Shaping a nanobody against TnpV

The target is the TnpV protein from Christensenella, or possibly one domain of it. The binding site lies on helices and mixes charged residues, including Arg65, Arg72, Asp76 and Glu110, with nonpolar ones such as Met69, Val73, Leu77, Leu80, Met106 and Ile111.

Target sequence: MIELNYLEEADGTMKPLLEVKETILPLTKYGLMRKKFLKEQMSAVYLSLQVTDSLYEHCREVETRAQDMKERVKKDLRALSKPPETEDFMEMVAYQNGIDHQAEEMVLKEIVYSKEIPTITMKKE

The binder is a 115-residue nanobody, numbered sequentially rather than by an antibody scheme, with binding loops CDR1, CDR2 and CDR3.

Starting sequence: EVQLVESGGGLVQAGESLRLSCAASGSTSRIVYTGWYRQPPGKQREGVAAIFSNGKLYYAESVKGRFAISKANAKNTVYLQMNSLRPEDTAVYYCKVATTDGDYWGQGTQVTVSS

Backbone model:
């Protein structure tokens, strides 16, 4: 749905603002994984989101929440398991990859592959 | 909104044990992990231990071997068993619950270990 709003120009004339909700930012990793998960494992929910035109918005919300949670988990894991004091680049990369892998495992389990649907505003007659 | 109730703090002698508990209630956002933090007198808050929803446990080096974190799923409660307590464990202990929608902190419970 495209909603029109208006702006007043300096000379007093009104110009329509076109609010376009189809700014196409492609879904990223977790959003795409959520979409695939719903389609393959929760097909009734997938269909419901499609027919209510909510699928993209849902997957975008999920990927944003998953990325936010991932960063929170990584920060806390670093606070409990401090990085090695090393000049070895590969040892530091292994540490950071380990933290990233642990955090990803949690966001996949709790957010991306969750069978719970976050509360969203549903459009109803 | 998650509400946290911490309990189990108090005054004990060095070498003794205490068990802290953190009961979560309210909104049922999915919990990703529950952790314990502490703030010693005049120092910054530091991490103590955490239990993740996949069962993985994490401990600060200073408490490994003495403290144990566990979860009672039926009560939505996390415990911190603190054994072999030392005067340097004296602090206000805080429960933190990290959910998919945000982080929540308890009010804190005082633990005092006398020599």
């Amino acid at each position: 749905m495209i909603e029109l709003n208006y702006l007043e120009e300096a000379d007093g004339t009104m110009k329509p603002l076109l609010e376009v909700k189809e700014t196409i930012l492609p879904l990223t990793k977790y959003g795409l994984m959520r979409k695939k998960f719903l389609k393959e494992q929760m097909s009734a929910v997938y269909l419901s989101l499609q027919v209510t035109d909510s699928l993209y918005e849902h997957c975008r919300e999920v990927e944003t929440r998953a990325q936010d949670m991932k960063e929170r988990v990584k920060k806390d894991l670093r606070a409990l398991s401090k990085p090695p004091e090393t000049e070895d680049f590969m040892e530091m990369v292994a540490y950071q990859n380990g933290i990233d892998h642990q955090a990803e495992e949690m966001v996949l389990k709790e957010i991306v592959y969750s069978k719970e649907i976050p509360t969203i505003t549903m459009k109803k007659e | 909104e998650v509400q946290l109730v911490e309990s189990g703090g108090g005054l004990v002698q060095a070498g003794e044990s205490l068990r802290l508990s953190c009961a979560a209630s309210g909104s049922t956002s999915r919990i990703v992990y529950t952790g314990w933090y502490r703030q010693p007198p005049g120092k910054q808050r530091e991490g103590v231990a955490a239990i993740f929803s996949n069962g993985k446990l994490y401990y600060a080096e200073s408490v490994k071997g003495r403290f144990a974190i566990s979860k009672a799923n039926a009560k939505n409660t996390v415990y911190l068993q603190m054994n072999s307590l030392r005067p340097e464990d004296t602090a206000v202990y805080y429960c933190k619950v990290a959910t998919t929608d945000g982080d929540y902190w308890g009010q804190g419970t005082q633990v005092t270990v006398s020599s």

Every structure and outcome here is computed, with no measured affinity behind it. Each step makes substitutions in the incumbent, the best nanobody so far, and is compared with it.

What happens when glycine 102 changes to alanine? In CDR3, Gly102 only brushes the target's Arg72. The substitution is predicted to improve binding, and Ala102 joins the incumbent. Its backbone now forms a hydrogen bond with Arg72. Alanine is less flexible than glycine, so it probably steadies the loop in a shape suited to that arginine.

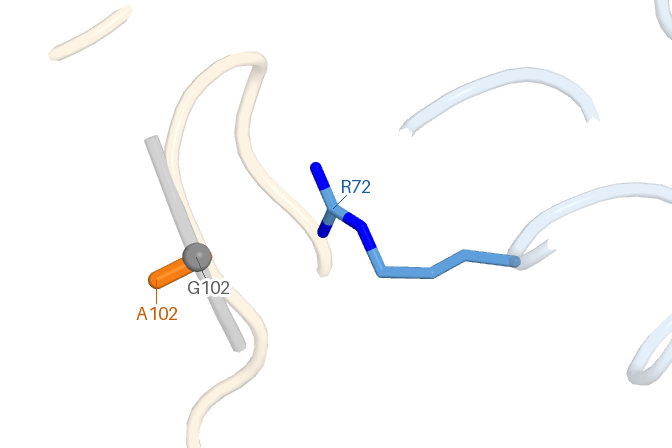
Glycine 102 to alanine beside Arg72, with the old residue in gray, the new in orange and the target's residues in blue. Only one of the repeated predictions is pictured each time, with dashes for its possible hydrogen bonds; the description keeps to bonds found in a majority of the models.

What about phenylalanine 52 to tyrosine together with aspartate 103 to serine? Phe52 in CDR2 rests against the target's Val73, Leu77 and Met106. Asp103 in CDR3 lies along the target's Arg72 and forms a salt bridge with it, though it also sits near the like-charged Asp76. Predicted binding is far weaker, and the pair is dropped. Tyr52 keeps the same partners, while Ser103 hardly reaches Arg72, and the binder's Arg30 loses its salt bridge to the target's Glu110. The missing charge at 103 is a likely cause, but this step cannot separate the substitutions.

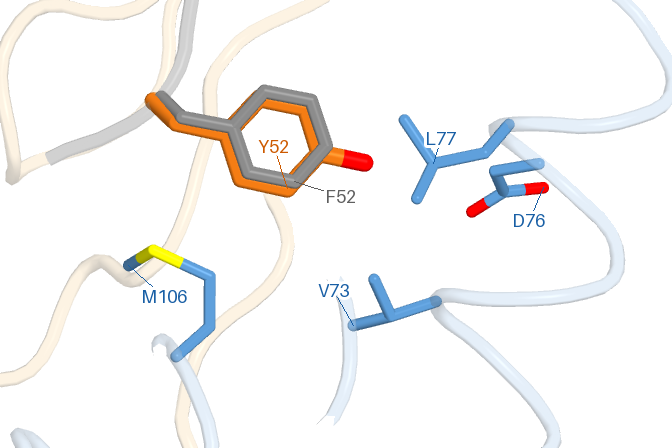
Phenylalanine 52 to tyrosine, with the target's Val73, Asp76, Leu77 and Met106.

How does aspartate 103 to serine fare alone? This again removes the acid paired with the target's Arg72, and again predicted binding is far weaker. Ser103, short and neutral, makes no lasting contact, and the binder's Arg30 once more parts from the target's Glu110. Serine is thus enough to produce a loss like the previous one, leaving the effect of Tyr52 unknown. Asp103 stays.

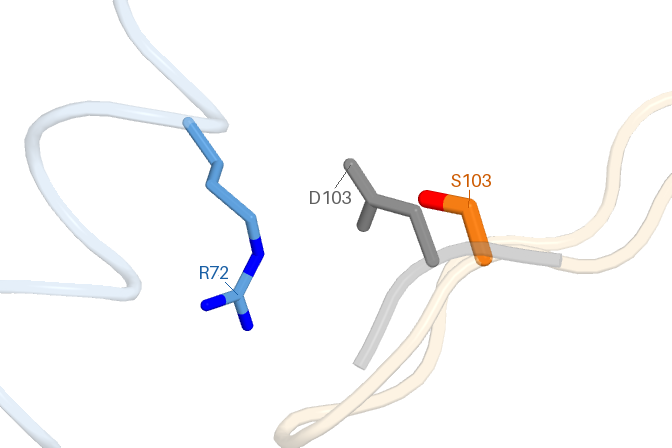
Aspartate 103 to serine, with the target's Arg72.

What does alanine 102 to valine do? Ala102 bonds to the target's Arg72 through its backbone. Predicted binding is about the same, so alanine stays. Val102 only grazes the arginine, but the binder's neighboring Asp101 gains a backbone hydrogen bond to it. The loop seems to trade one bond for another, with no benefit from the added bulk.

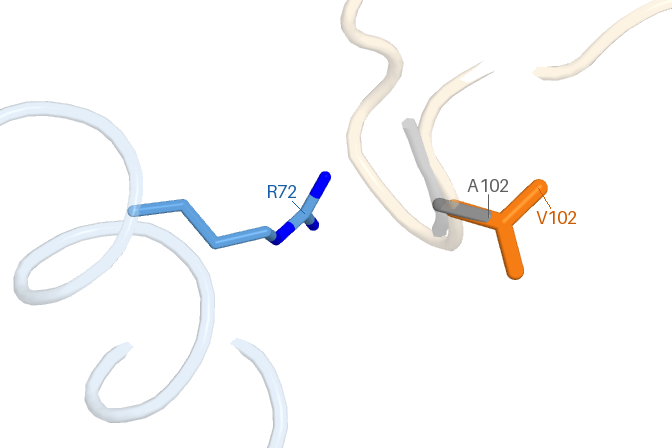
Alanine 102 to valine, with the target's Arg72.

What comes of aspartate 103 to tyrosine? Asp103 pairs with the target's Arg72 while lying close to its Asp76. The substitution is predicted to impair binding severely and is rejected. Tyr103 does lie against Arg72 and hydrogen bonds to Asp76, but the salt bridge is gone. The binder also loses hydrogen bonds from Tyr37 to Asp76 and from Thr99 to Arg72, and its Tyr33 leaves the target's Val73. A neutral ring apparently cannot replace the charge, and it may unsettle its neighbors.

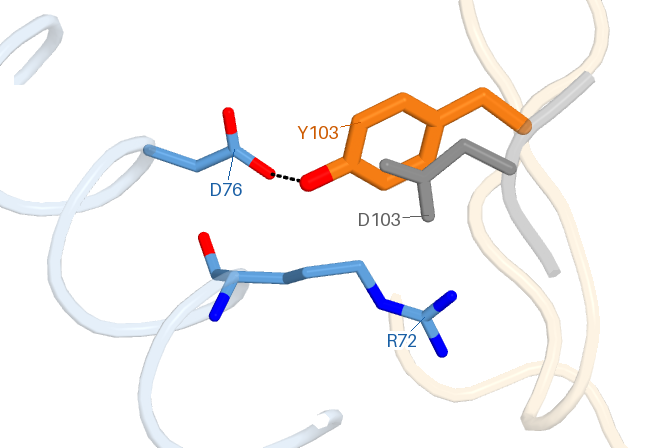
Aspartate 103 to tyrosine, with the target's Arg72 and Asp76.

And serine 53 to phenylalanine? Ser53 in CDR2 hydrogen bonds to the target's Glu110. Predicted binding is weaker, and serine is retained. Phe53 leans on the target's Lys109 and Glu110 but has no hydroxyl to offer, while the binder's Val32 and Thr100 lose touch with the target's Met106 and Glu110, respectively. A large nonpolar ring probably fits poorly on this charged patch and disturbs the nearby packing.

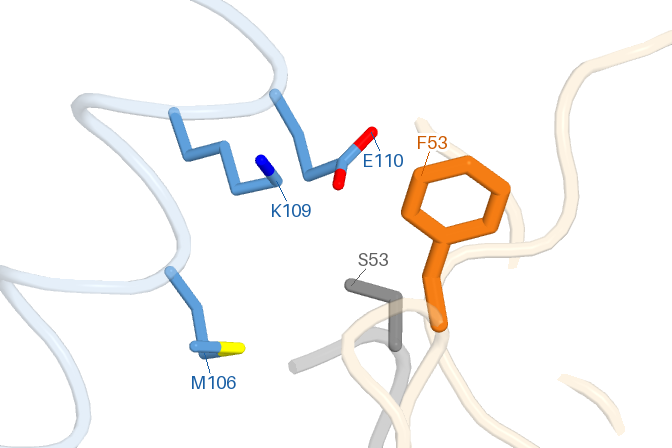
Serine 53 to phenylalanine, with the target's Met106, Lys109 and Glu110.

Does tyrosine 59 to phenylalanine matter? Tyr59 in CDR2 has only glancing contact with the target's Leu80. Predicted binding hardly changes, and the incumbent stands. Phe59 is just as peripheral, which suggests the hydroxyl does little at the interface. Elsewhere, the binder's Lys96 settles against the target's Asp76, and its Lys56 loses a hydrogen bond to the target's Gln102.

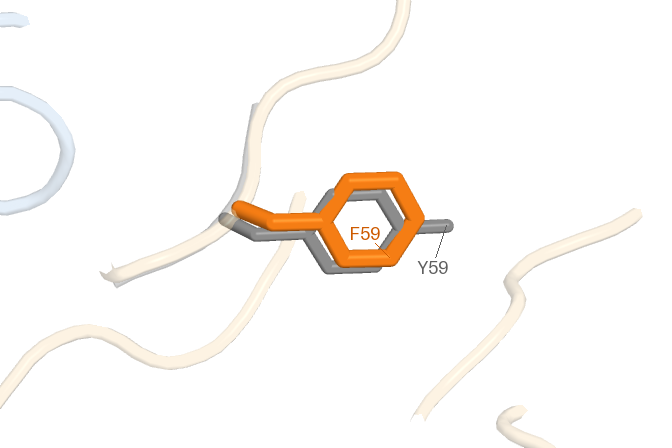
Tyrosine 59 to phenylalanine, with no target residue near enough to draw.

How does asparagine 54 to aspartate turn out? Asn54 in CDR2 touches the target's Met106. The substitution is predicted to leave binding much as it was and is not kept. Asp54 gives up that contact and brings a negative charge near the target's Glu105. Both changes look unfavorable, so the contacts do not explain the even result.

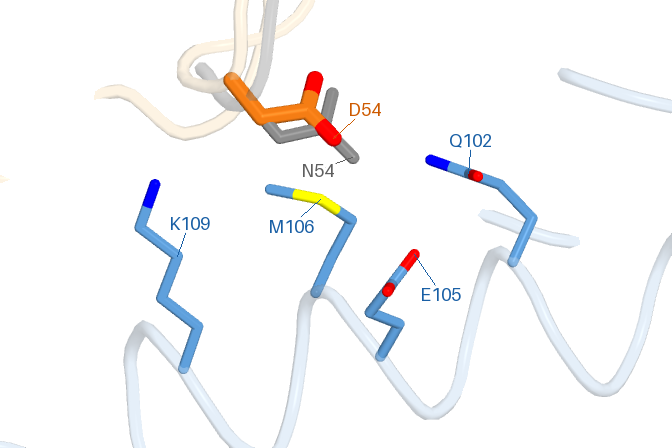
Asparagine 54 to aspartate, with the target's Gln102, Glu105, Met106 and Lys109.

What follows from threonine 100 to valine plus aspartate 103 to methionine? Thr100 in CDR3 meets the target's Glu110 and Ile111 and bonds through its backbone to Arg72, the salt-bridge partner of the binder's Asp103. Together they are predicted to impair binding, and both are discarded. Val100 only skims the surface, Met103 lies along Arg72 without a charge, and the binder's Thr99 loses its backbone bond to that arginine. A looser hold on Arg72 is a plausible reason, though neither substitution is tested alone.

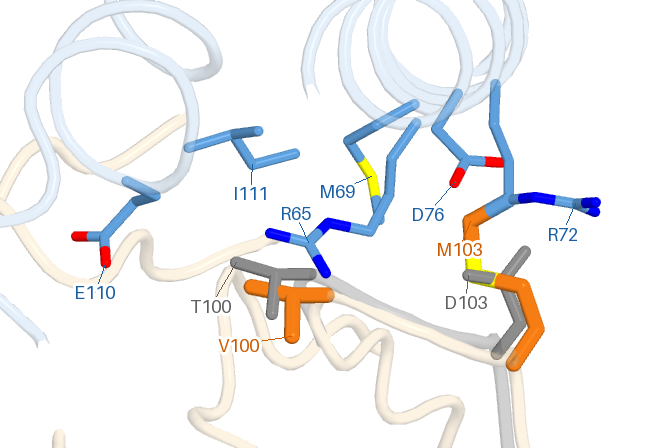
Threonine 100 to valine and aspartate 103 to methionine, with the target's Arg65, Met69, Arg72, Asp76, Glu110 and Ile111.

What of arginine 30 to asparagine with serine 53 to threonine? Arg30 in CDR1 forms salt bridges with the target's Glu110 and Glu116, and Ser53 hydrogen bonds to the same Glu110. Predicted binding is essentially unchanged, so neither is adopted. Thr53 preserves the hydrogen bond, whereas Asn30 has no regular partner. The salt bridges may be worth little, as is common for exposed ones, although threonine could be masking a cost.

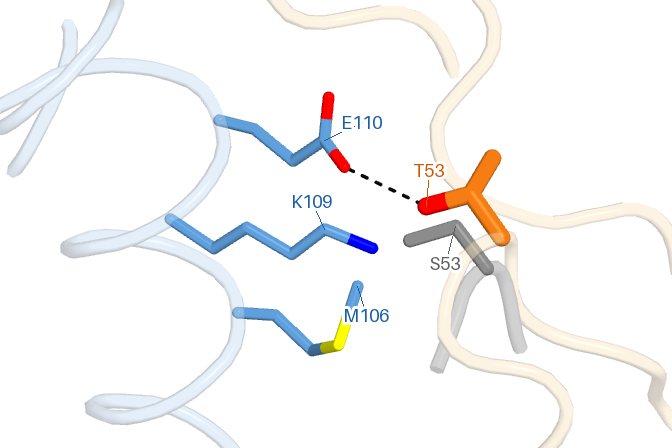
Serine 53 to threonine, with the target's Met106, Lys109 and Glu110.

What is the effect of leucine 57 to lysine? Leu57 in CDR2 makes no consistent contact with the target. Predicted binding stays level, and leucine remains. Lys57 finds no partner either, which probably explains the indifference. The binder's Arg30 loses its salt bridge to the target's Glu110 without evident cost.

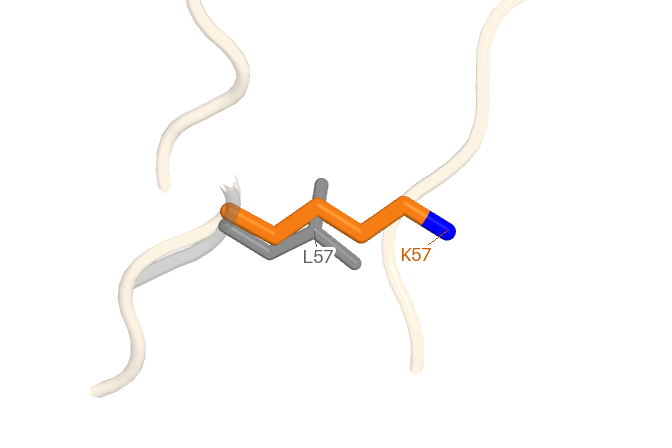
Leucine 57 to lysine, with no target residue within drawing range.

Where does tyrosine 59 to isoleucine lead? Tyr59 just reaches the target's Leu80. No real change in binding is predicted, and the incumbent carries on. Ile59 makes the same faint contact, and the bridge from the binder's Arg30 to the target's Glu110 again lapses. Position 59 seems too marginal for ring or branched chain to matter.

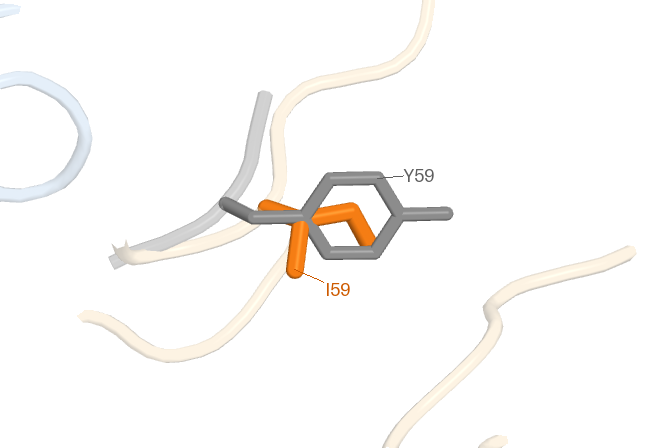
Tyrosine 59 to isoleucine, with no target residue close enough to appear.

What happens with aspartate 103 to valine? Asp103 supplies the negative charge facing the target's Arg72. Predicted binding is far weaker, and valine is rejected. The complex cannot be modelled reliably, so no new contacts can be described. Like serine, tyrosine and methionine, valine is neutral, which points to the lost charge as the shared problem.

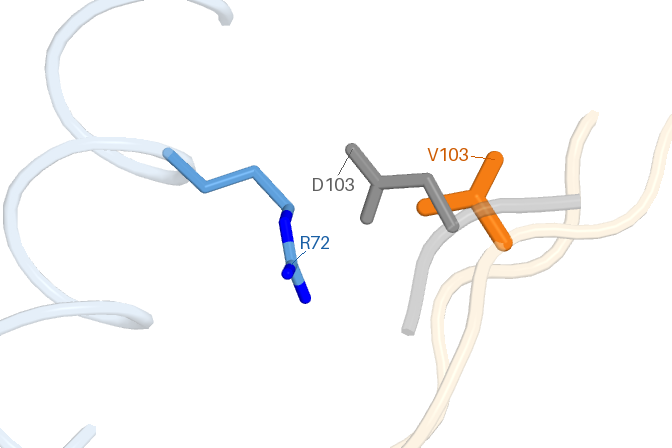
Aspartate 103 to valine, with the target's Arg72.

How do arginine 30 to lysine and phenylalanine 52 to leucine fare together? Arg30 pairs with the target's Glu110 and Glu116, while Phe52 covers its Val73, Leu77 and Met106. Predicted binding is stronger, and both enter the incumbent. Lys30 keeps the bridge to Glu116, and Leu52 meets the target's Gln102 and Met106. The binder's Tyr37, Lys96 and Thr100 gain contact with the target's Ala79, Asp76 and Met69, respectively, although its Val32, Tyr33 and Ser53 lose contacts. The smaller leucine may let the nanobody seat differently, but the credit belongs to the pair.

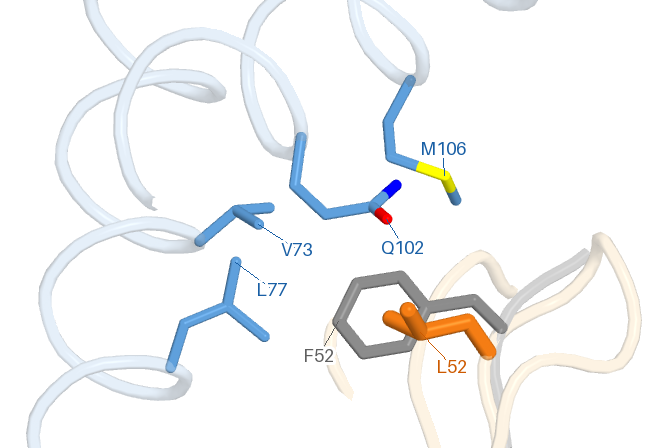
Phenylalanine 52 to leucine, with the target's Val73, Leu77, Gln102 and Met106.

What does tyrosine 33 to methionine bring? In the incumbent, Tyr33 of CDR1 lies against the target's Asp76 and Leu80. This substitution is predicted to improve binding and is carried forward. Met33 stays beside Asp76 and reaches the target's Leu77. The binder's Val32 regains the target's Met106, while its Lys30 lets go of Glu116. A flexible nonpolar chain plausibly follows this helix better than a rigid ring, perhaps using room left by Phe52.

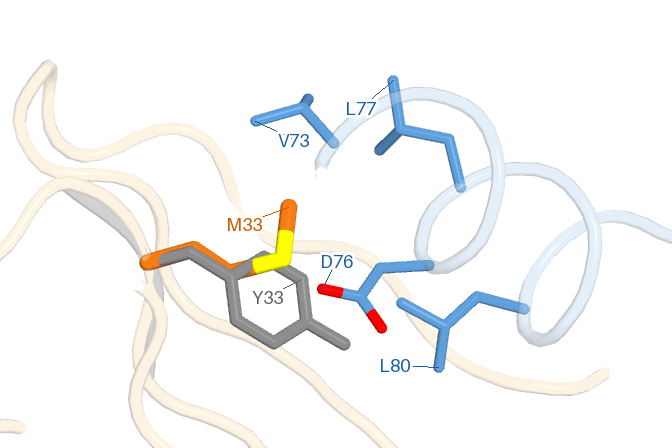
Tyrosine 33 to methionine, with the target's Val73, Asp76, Leu77 and Leu80.

What about alanine 50 to lysine with threonine 99 to glutamine? Ala50 in CDR2 lightly touches the target's Leu80, and Thr99 in CDR3 bonds through its backbone to the target's Arg72. The pair is predicted to impair binding greatly and is set aside. Gln99 keeps the backbone bond. Lys50 presses against the target's Asp76 and Leu80 without forming a salt bridge, while the binder's Lys96 loses its packing against Asp76 and its Ala102 no longer bonds to Arg72. Crowding by a long charged chain could be responsible, but glutamine cannot be cleared.

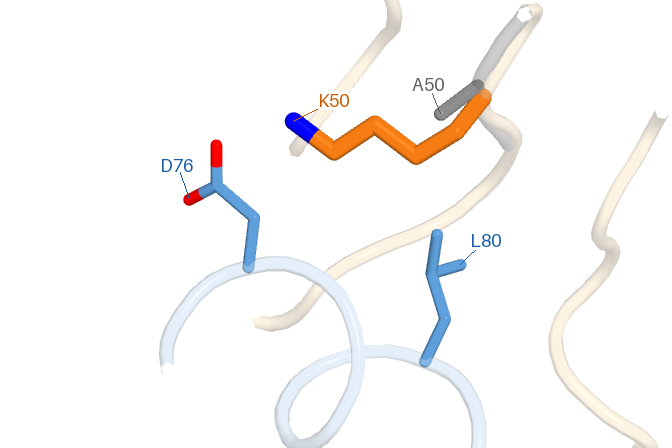
Alanine 50 to lysine, with the target's Asp76 and Leu80.

The best design overall combines arginine 30 to lysine, tyrosine 33 to methionine, phenylalanine 52 to leucine and glycine 102 to alanine. Its predicted binding is far stronger than that of the starting nanobody, and its interface is modelled with confidence.

Final sequence: EVQLVESGGGLVQAGESLRLSCAASGSTSKIVMTGWYRQPPGKQREGVAAILSNGKLYYAESVKGRFAISKANAKNTVYLQMNSLRPEDTAVYYCKVATTDADYWGQGTQVTVSS

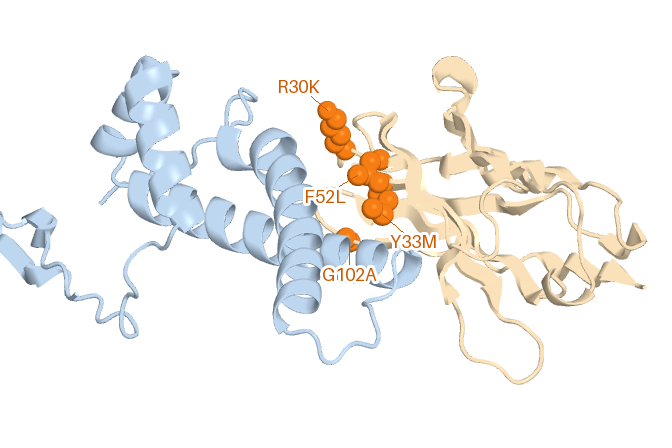
The whole final complex, with the target in pale blue, the binder in pale orange and the side chains that differ from the start as orange spheres.

What does this target want from a binder? Above all, the predictions favor a firm hold on its Arg72: aspartate at binder position 103, supported by backbone hydrogen bonds from Thr99, Thr100 and Ala102. Position 102 does better with alanine or valine than with glycine. Nearby, the binder's Lys96 and Tyr37 engage the target's Asp76, and its Asp101 pairs with the target's Arg65.

For the target's Met69, Leu77, Leu80 and Met106, the predictions favor the binder's moderately sized nonpolar Val32, Met33 and Leu52, together with Tyr58. Leucine's advantage is seen only alongside Lys30, which pairs with the target's Glu110 in the final model. Binder positions 54, 57 and 59 tolerate the substitutions tried but gain nothing. The predictions argue against a neutral residue at 103, a bulky ring at 53, and lysine at 50 combined with glutamine at 99.